# Mutations in a minibinder against a Dasania cereblon family protein

The target is a cereblon family protein from Dasania, possibly a single domain of it, and the binder is a 64-residue miniprotein.

Target sequence: MKTVDEMDFDSLLQGIDDGASPLVFCRCCHTPITSQHEQAIIGNNSHHRFTNPAGVNYHLRCFNNAHGCSITGPASEEYSWFAGYQWQLALCTECGEHLGWYYQYCRSSHSQRFFFGLIADRLMDQLG

Starting binder: QNFSLAQKVALIEEFFRFGIINAPPGEGSTAEEIAERLSDEEIELLLESYRILMEARERRARRQ

The predicted pose of the binder on its target:
């Protein structure tokens, strides 16, 4: 049953939640990518730092899911920072910014089958 | 065979610049070492990812 006089409960809850947003945004276009509640511990940490042979530094934040990403391109296993995981590009669905990688474990006997490793300095925890 | 060793090295250097390869620094991870290991088919797969990324960057630039 729908009533016109009933308070919009979704608006009320949103107002209560305004003190701290759990959302994580694309820094380039501000589209919601994931949430802080999706943060995942991979190995012993939810944050990982890698430097590639060209000297490019990556600070990754790991998430169980990132619905604002498009998982794109072919999978590669041979050169993965996370042993046993193949990777594909993860791009912002709205603006195409390279936000990181989608990792999928190649074998069926692993508890963390997949996760997103997203480049922290291309994300934004608060709008503004 | 589509790629010489020199061509593979040049592509892998480009792949490092744009994050197409997740290789750590160190032994076995230089562009030359990777180029010696990768088949033409494997290079073509990485190149597909590179092209996807470059197209996305071009589209983003045009919208701004």
């Amino acid at each position: 049953m729908k009533t016109v006089d009933e308070m919009d409960f979704d608006s009320l809850l949103q107002g209560i939640d305004d003190g701290a947003s759990p959302l994580v945004f694309c820094r380039c276009c501000h589209t919601p990518i994931t949430s802080q509640h999706e943060q995942a511990i991979i190995g012993n940490n939810s944050h990982h730092r890698f430097t590639n042979p060209a000297g490019v530094n990556y600070h990754l934040r790991c998430f169980n899911n990132a619905h604002g990403c498009s998982i794109t391109g072919p999978a590669s296993e041979e050169y993965s920072w996370f042993a046993g995981y193949q990777w594909q590009l993860a791009l912002c669905t709205e603006c195409g910014e390279h936000l990181g990688w989608y990792y999928q474990y190649c074998r069926s006997s692993h508890s963390q089958r997949f996760f997103f490793g997203l480049i922290a300095d291309r994300l934004m925890d608060q709008l503004g | 065979q589509n790629f010489s060793l020199a061509q593979k090295v040049a592509l892998i250097e480009e792949f490092f610049r744009f994050g197409i390869i997740n290789a750590p620094p160190g032994e076995g991870s230089t562009a030359e070492e990777i180029a010696e290991r990768l088949s033409d088919e494997e290079i073509e797969l990485l190149l597909e990812s590179y092209r996807i990324l470059m197209e996305a960057r071009e589209r983003r630039a045009r919208r701004q």

The target site includes the aromatic residues Tyr79, Trp81, Trp87 and Trp101, a stretch from Thr51 to Ala54, and a surface formed by Thr72, Pro74, Leu89, Leu91 and Cys95 to His98. All structures and binding effects here are model predictions, not experimental findings. Each variant applies binder mutations to the incumbent, the best design so far.

## Pro25Lys/Ser29Ile/Arg60Lys

In the binder's central loop, Pro25 packs against target Thr51 and Ser29 grazes target Pro53. Arg60, in helix 3, contacts target Cys95 and forms a salt bridge with Glu97. What these mutations do to predicted binding is strengthen it, and the variant becomes the incumbent.

Lys25 adds a backbone hydrogen bond with target Thr51, plausibly because lysine has the amide hydrogen that proline lacks. Lys60 keeps the salt bridge and reaches target Cys28, while Ile29 remains peripheral.

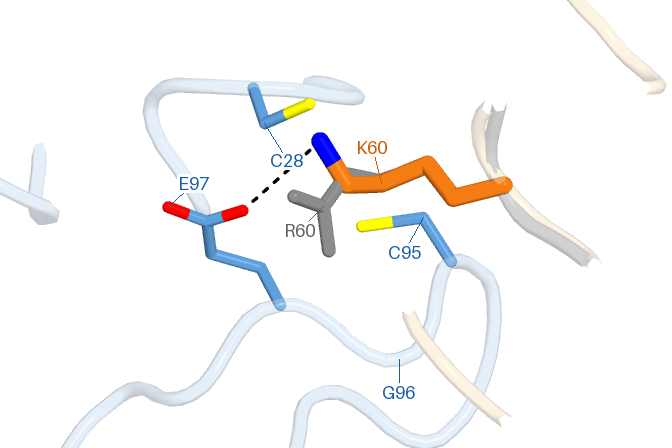
Arg60Lys beside target Cys28, Cys95, Gly96 and Glu97, with the old side chain gray, the new orange and the target blue. Only one of the repeated predictions is pictured each time, with dashes for its possible hydrogen bonds; only those that persist from model to model count as bonds in the text.

## Phe16Met/Arg37Lys/Ala56Gln

Phe16, in helix 1, lies against target Asn52, Pro53 and Ala54. Arg37, in helix 2, grazes target Tyr79, and Ala56, in helix 3, rests on target Gly96. The predicted binding outlook is negative.

Met16 and Lys37 preserve their contacts, but Gln56 shifts to target Leu91, and binder Arg63 loses its hydrogen bond to the target's Glu94 backbone. Glutamine may be too large for alanine's place.

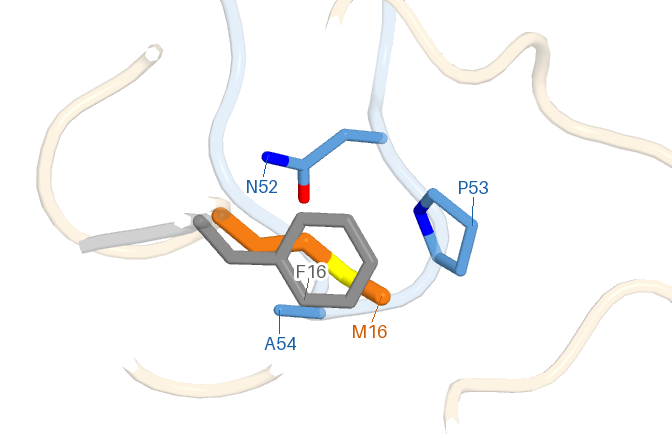
Phe16Met with target Asn52, Pro53 and Ala54.

## Asn22Pro/Pro24Tyr/Ala56His

Loop residue Asn22 contacts target Ser80, Trp81 and Trp87 and hydrogen-bonds to Tyr103. Pro24 sits on target Trp81, and Ala56 on target Gly96. The bottom line is much poorer predicted binding.

Pro22 nestles among the target tryptophans, but Tyr24 leaves Trp81 for target Pro53 and Tyr79, and His56 moves to target Leu91. The bulkier residues at 24 and 56 may disturb the fit.

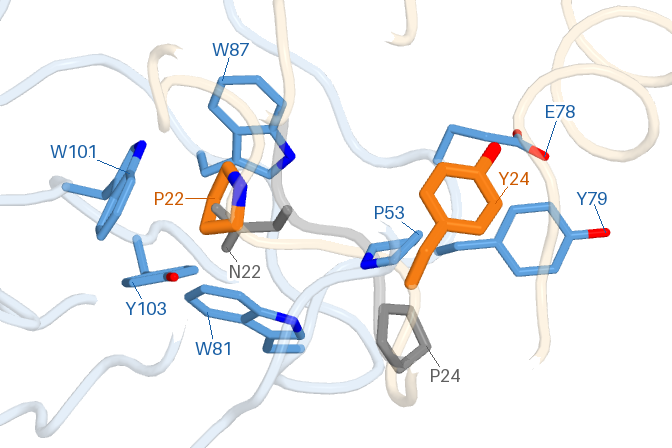
Asn22Pro/Pro24Tyr with target Pro53, Tyr79, Trp81, Trp87 and Trp101.

## Ile21Tyr/Pro24Tyr/Ala56His

Loop residue Ile21 only brushes target Tyr79 and Trp87, while Pro24 and Ala56 contact target Trp81 and Gly96, respectively. Against the incumbent, this variant is at a large predicted disadvantage.

Tyr21 packs on target Trp87, Tyr24 hydrogen-bonds to the target's Trp81 backbone, and His56 bonds to target Cys95 and Glu97. Binder Phe16 and Gly19 lose contacts, however. The recurrence of Pro24Tyr/Ala56His casts suspicion on that pair without separating its members.

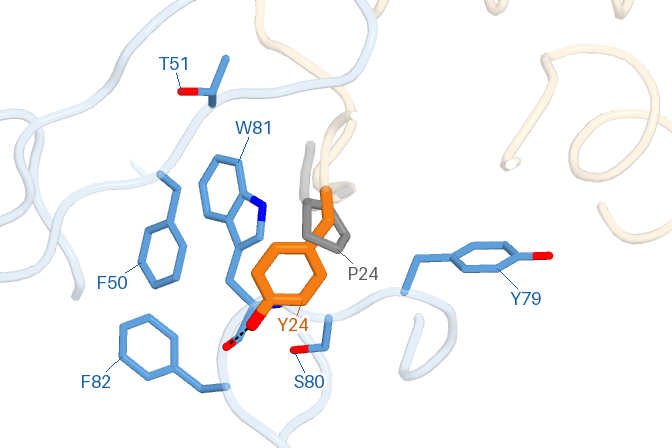
Pro24Tyr with target Thr51, Tyr79, Ser80 and Trp81.

## Asn22Pro/Ser49Glu/Ala56His

Asn22 lies against target Trp81 and Trp87. In helix 3, Ser49 touches target Leu89 and Ala56 touches target Gly96. The model flags a large possible affinity loss.

Pro22 reaches target Trp101, Glu49 hydrogen-bonds to target Thr72, and His56 bonds to target Cys95 and Glu97. The new bonds may not repay the cost of placing a charge beside leucine and a ring against glycine.

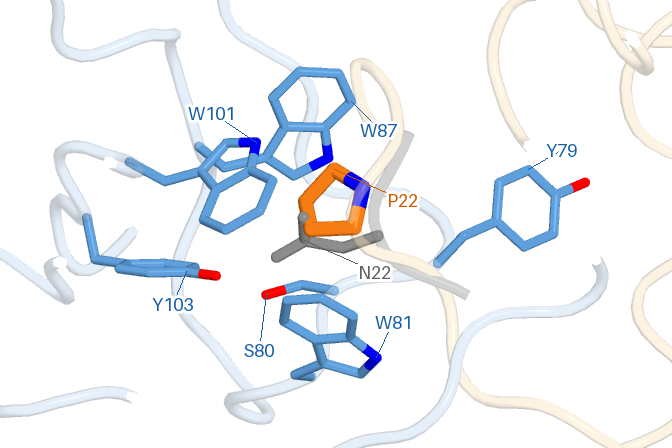
Asn22Pro with target Trp81, Trp87, Trp101 and Tyr103.

## Lys25Tyr/Ile34Leu/Arg63Val

Lys25 pairs its backbone with target Thr51, Ile34 in helix 2 packs on target Tyr79, and Arg63 bonds to the target's Glu94 backbone. The effect on predicted binding is to weaken it greatly.

Tyr25 and Leu34 retain those contacts, but Val63 has no stable partner and binder Leu38 leaves target Tyr79. Valine's inability to replace arginine's hydrogen bond may contribute.

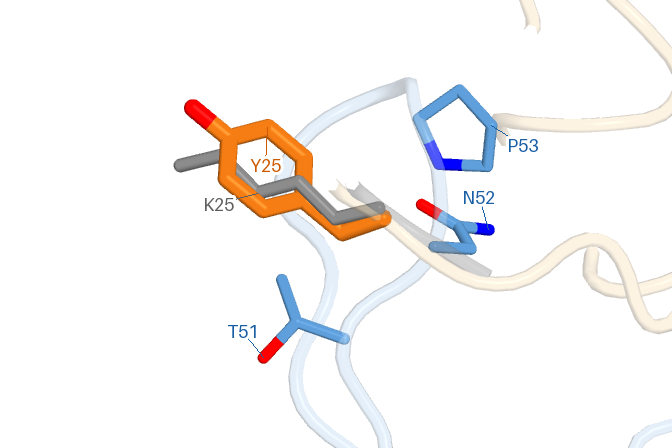
Lys25Tyr with target Thr51, Asn52 and Pro53.

## Phe16Tyr/Asn22Gln/Ala23Asn

Phe16 covers target Asn52 to Ala54, and Asn22 contacts target Trp81 and Trp87. Ala23 packs on target Pro53 and Tyr79 and forms a backbone hydrogen bond to Trp81. The predicted binding outlook is roughly neutral, and the incumbent stays.

Gln22 gains backbone bonds with target Tyr79 and Trp81, and Tyr16 keeps most of its contacts. Asn23 makes little contact, and binder Lys25 releases target Thr51, so gains and losses may cancel.

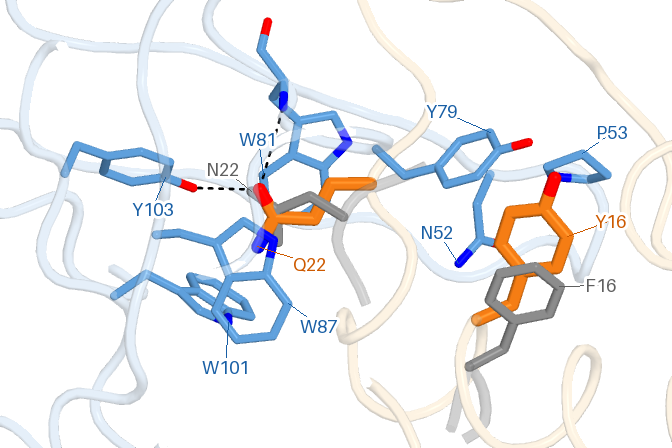
Asn22Gln/Phe16Tyr with target Asn52, Pro53, Tyr79, Trp81 and Trp87.

## Ala23Ser/Arg37Ile/Leu38Asn

Ala23 sits against target Pro53 and Tyr79, Arg37 grazes target Tyr79, and Leu38, just after helix 2, packs on target Glu78 and Tyr79. The net result is much poorer predicted binding.

Ser23 and Asn38 hydrogen-bond with target Tyr79, but Ile37 makes no lasting contact and binder Asn22 leaves target Trp87. Polar groups may be a poor exchange for nonpolar packing around the tyrosine.

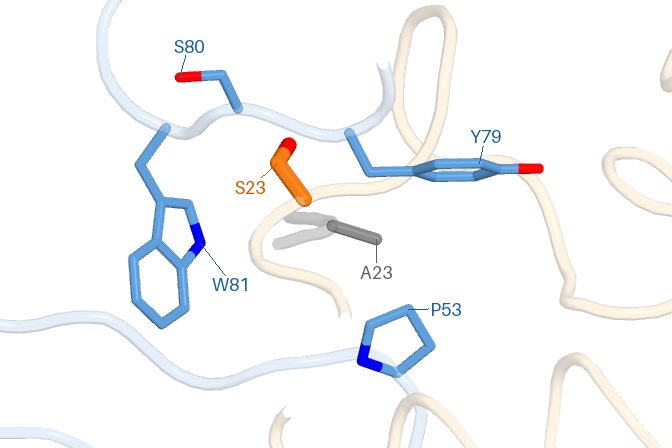
Ala23Ser with target Pro53, Tyr79, Ser80 and Trp81.

## Asn22Phe/Lys25Tyr/Arg63Gly

Asn22 lies among the target tryptophans, Lys25 pairs with target Thr51, and Arg63 bonds to target Glu94. In predicted binding, the advantage goes to the incumbent by a wide margin.

The model cannot place this variant reliably. Phenylalanine may crowd the tryptophans, and glycine removes the Arg63 side chain, but both explanations are tentative.

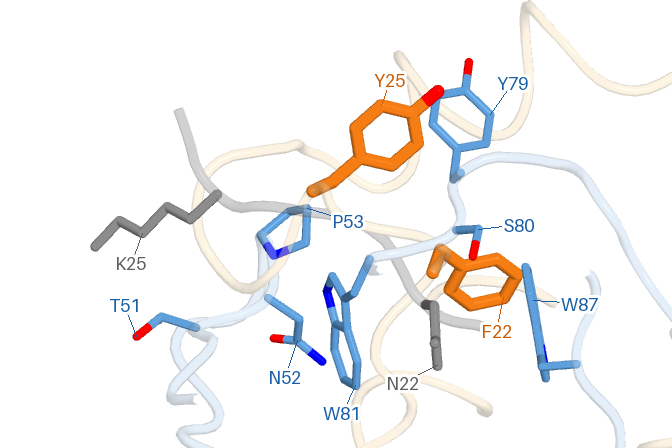
Asn22Phe/Lys25Tyr laid onto the earlier design's pose, with target Thr51, Pro53, Trp81 and Trp87.

## Ile20Gln/Glu33Leu/Arg63Ile

Loop residue Ile20 packs on target Leu89, Glu33 in helix 2 skims target Tyr79, and Arg63 bonds to target Glu94. The prediction flags a large possible drop in affinity.

Gln20 makes only glancing contacts, Leu33 stays marginal, and Ile63 finds no steady partner. Binder Gly19 also loses its bond to target Trp101. A polar amide probably suits this hydrophobic surface less well than isoleucine.

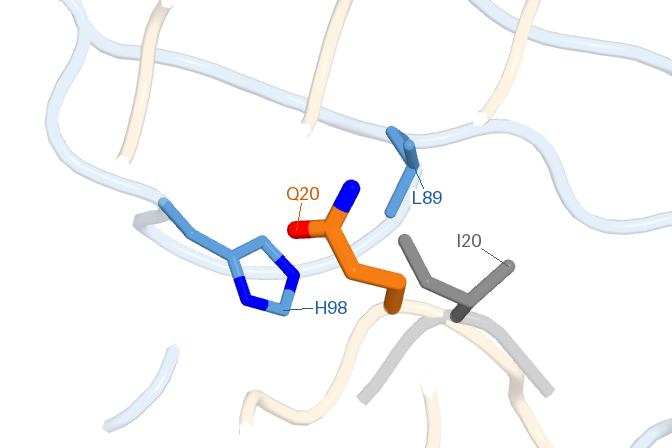
Ile20Gln with target Leu89 and His98.

## Phe18Pro/Ile20Asp/Leu45Ile

Phe18, in helix 1, brushes target Tyr58 and His98. Ile20 contacts target Leu89, and Leu45 in helix 3 contacts target Pro74. What these mutations are expected to do to binding is weaken it sharply.

No dependable pose emerges. Proline may distort the helix, and aspartate would bring a charge to a nonpolar contact.

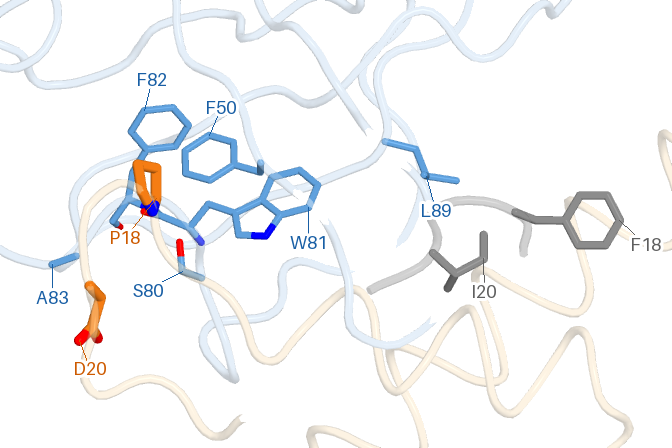
Ile20Asp/Phe18Pro laid onto the earlier design's pose, with target Trp81, Phe82 and Leu89.

## Pro24Leu/Leu53Ile/Lys60Asp

Pro24 rests on target Trp81, Leu53 in helix 3 contacts target His98, and Lys60 forms a salt bridge with target Glu97. The computed binding outlook is strongly negative.

The variant's position on the target is uncertain. Asp60 would turn an attraction to target Glu97 into repulsion, and removing Pro24 may loosen the loop.

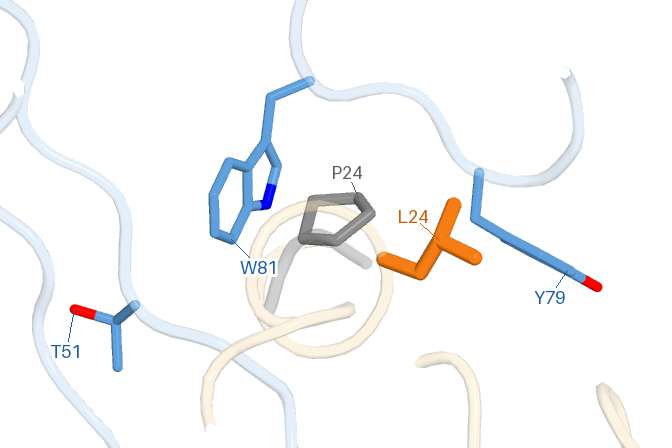
Pro24Leu laid onto the earlier design's pose, with target Thr51, Tyr79 and Trp81.

## Phe16Lys/Ile20Val/Ala56Lys

Phe16 covers target Asn52 to Ala54, Ile20 contacts target Leu89, and Ala56 faces target Gly96. The bottom line is far weaker modelled binding.

No reliable complex is predicted. Two packing residues become long and charged while a third is shortened, which may undermine separate parts of the interface at once.

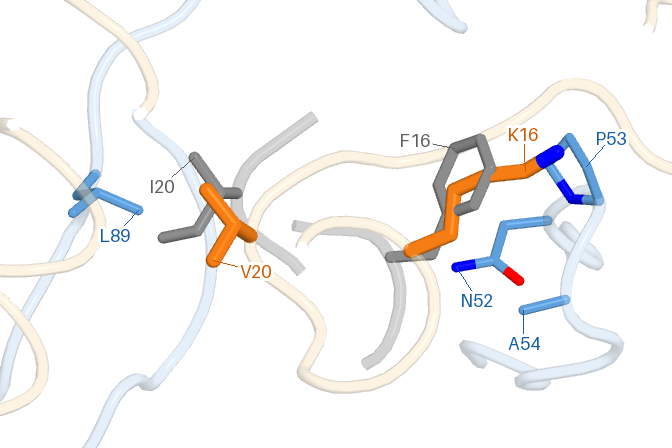
Phe16Lys/Ile20Val laid onto the earlier design's pose, with target Asn52, Pro53, Ala54 and Leu89.

## Asn22Pro/Ile34Val/Ile52Arg

Asn22 contacts target Trp81 and Trp87, Ile34 contacts target Tyr79, and Ile52 in helix 3 packs on target Thr72. The predicted binding comparison favors the incumbent.

Pro22 again reaches target Trp101, Val34 stays on target Tyr79, and Arg52 moves to target Leu91. A smaller residue at 34 or a charge beside leucine could account for the decline.

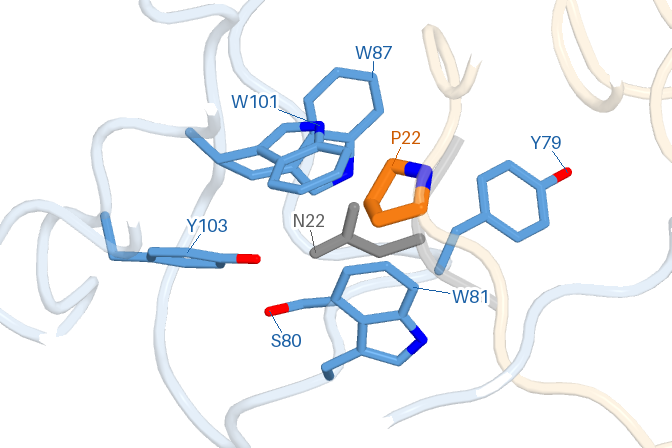
Asn22Pro with target Tyr79, Trp81, Trp87 and Trp101.

## Arg37Asp/Leu38His/Ile52Val

Arg37 grazes target Tyr79, Leu38 packs on target Glu78 and Tyr79, and Ile52 contacts target Thr72. The model flags a possible affinity loss, and a large one.

Asp37 hydrogen-bonds to target Tyr79 but sits near the like-charged Glu78, while His38 and Val52 make little contact. Repulsion and thinner packing are plausible causes.

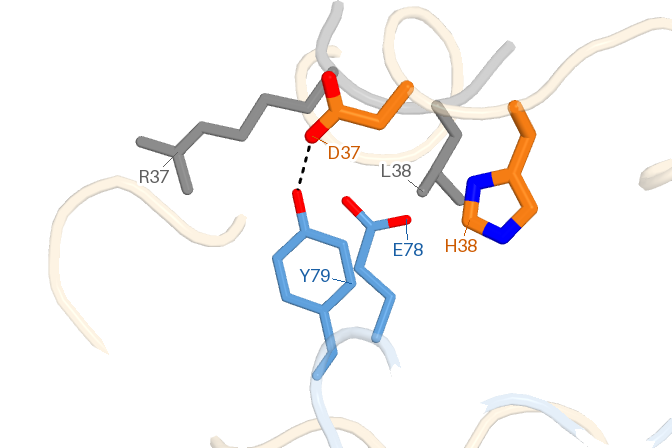
Leu38His/Arg37Asp with target Glu78 and Tyr79.

## Ile34Trp/Arg37Leu/Ile52Ser

Ile34 packs on target Tyr79, Arg37 lies at its edge, and Ile52 touches target Thr72. These mutations are predicted to weaken binding greatly.

The model finds no trustworthy pose. Tryptophan may overfill the space beside the tyrosine, while serine offers little nonpolar surface.

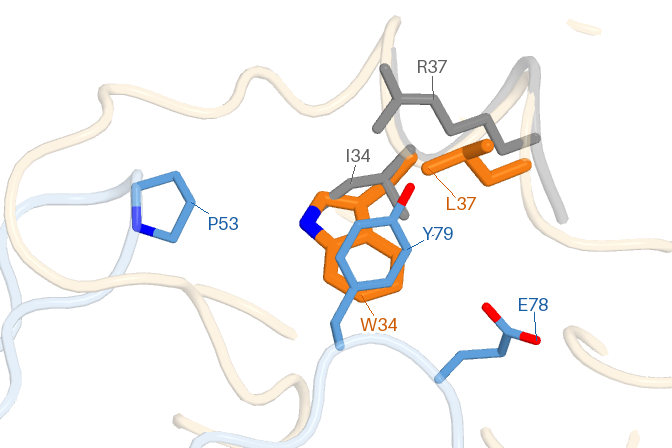
Ile34Trp/Arg37Leu laid onto the earlier design's pose, with target Pro53, Glu78 and Tyr79.

## Ile21Tyr/Asn22Pro/Leu46Tyr

Ile21 brushes target Tyr79 and Trp87, Asn22 contacts target Trp81 and Trp87, and Leu46 in helix 3 barely reaches target Ser76. The predicted binding outlook is positive, and the variant becomes the incumbent.

All three new residues pack on target Trp87. Pro22 also contacts target Trp81 and Trp101, and Tyr46 reaches target Pro74. Rings packed against this aromatic surface may outweigh contacts lost at binder Phe16 and Ile20. Tyr21 and Pro22 each appeared in poorer variants, so the benefit may depend on Tyr46, the combination, or the absence of their earlier partners.

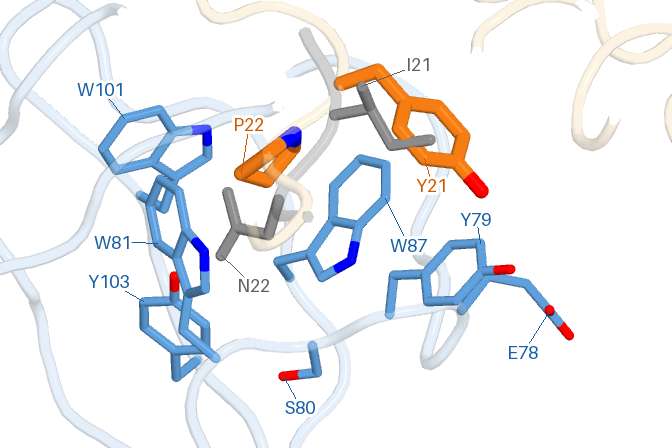
Asn22Pro/Ile21Tyr with target Tyr79, Trp81, Trp87 and Trp101.

## Pro22Val/Pro24Ile/Ile52Gln

Pro22 contacts target Trp81, Trp87 and Trp101, Pro24 packs on target Tyr79 and Trp81, and Ile52 now only skims target Thr72 and Leu91. The bottom line is poorer predicted binding.

Val22 keeps the tryptophan contacts and Gln52 hydrogen-bonds to target Thr72, but Ile24 loses target Tyr79. Removing both prolines may also make the loop more flexible.

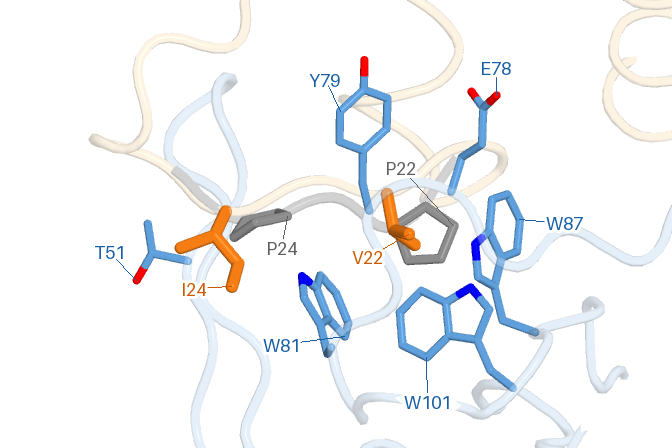
Pro22Val/Pro24Ile with target Tyr79, Trp81, Trp87 and Trp101.

## The final design

The best design carries Pro25Lys/Ser29Ile/Arg60Lys and Ile21Tyr/Asn22Pro/Leu46Tyr. Its predicted binding is far better than that of the start, and its interface is modelled with confidence.

Final binder: QNFSLAQKVALIEEFFRFGIYPAPKGEGITAEEIAERLSDEEIELYLESYRILMEARERKARRQ

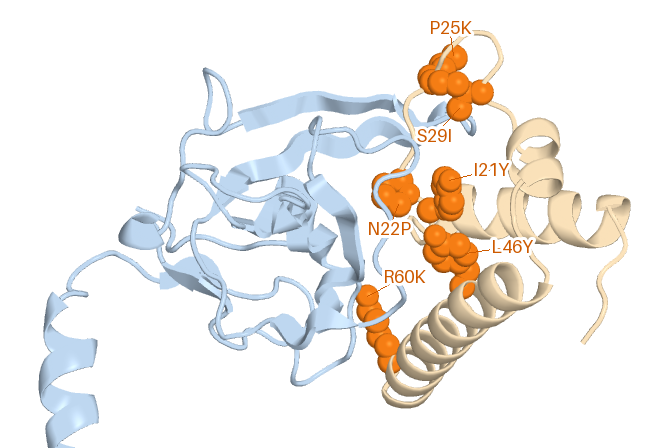
The final complex, with the target pale blue, the binder pale orange and side chains that differ from the start as orange spheres.

## What the target wants from a binder

Because mutations come in groups, individual preferences remain inferences. The predictions favor rings against the target's tryptophans: binder Pro22 against Trp81, Trp87 and Trp101, Pro24 on Trp81, and Tyr21 and Tyr46 beside Trp87. Backbone hydrogen bonds anchor this region, joining binder Phe16, Phe18, Gly19, Ala23 and Lys25 to target Asn52, His98, Trp101, Trp81 and Thr51, respectively.

Around target Tyr79, the predictions favor nonpolar packing from binder Ala23, Ile29 and Ile34, with Glu33 supplying a hydrogen bond and Arg37 pairing with target Glu78. Along helix 3, they favor leucines at 45 and 53 against target Pro74 and His98, a small residue at 56 against target Gly96, and lysine at 60 near target Cys28.

The predictions disfavor acidic residues at binder positions 37 and 60, bulk at 56, and polar replacements at 20 and 38. Every variant replacing binder Pro24, Ile34, Ile52 or Arg63 also fares worse, although the last two make no firm contact in the final model. Additional hydrogen bonds alone do not ensure better predicted binding.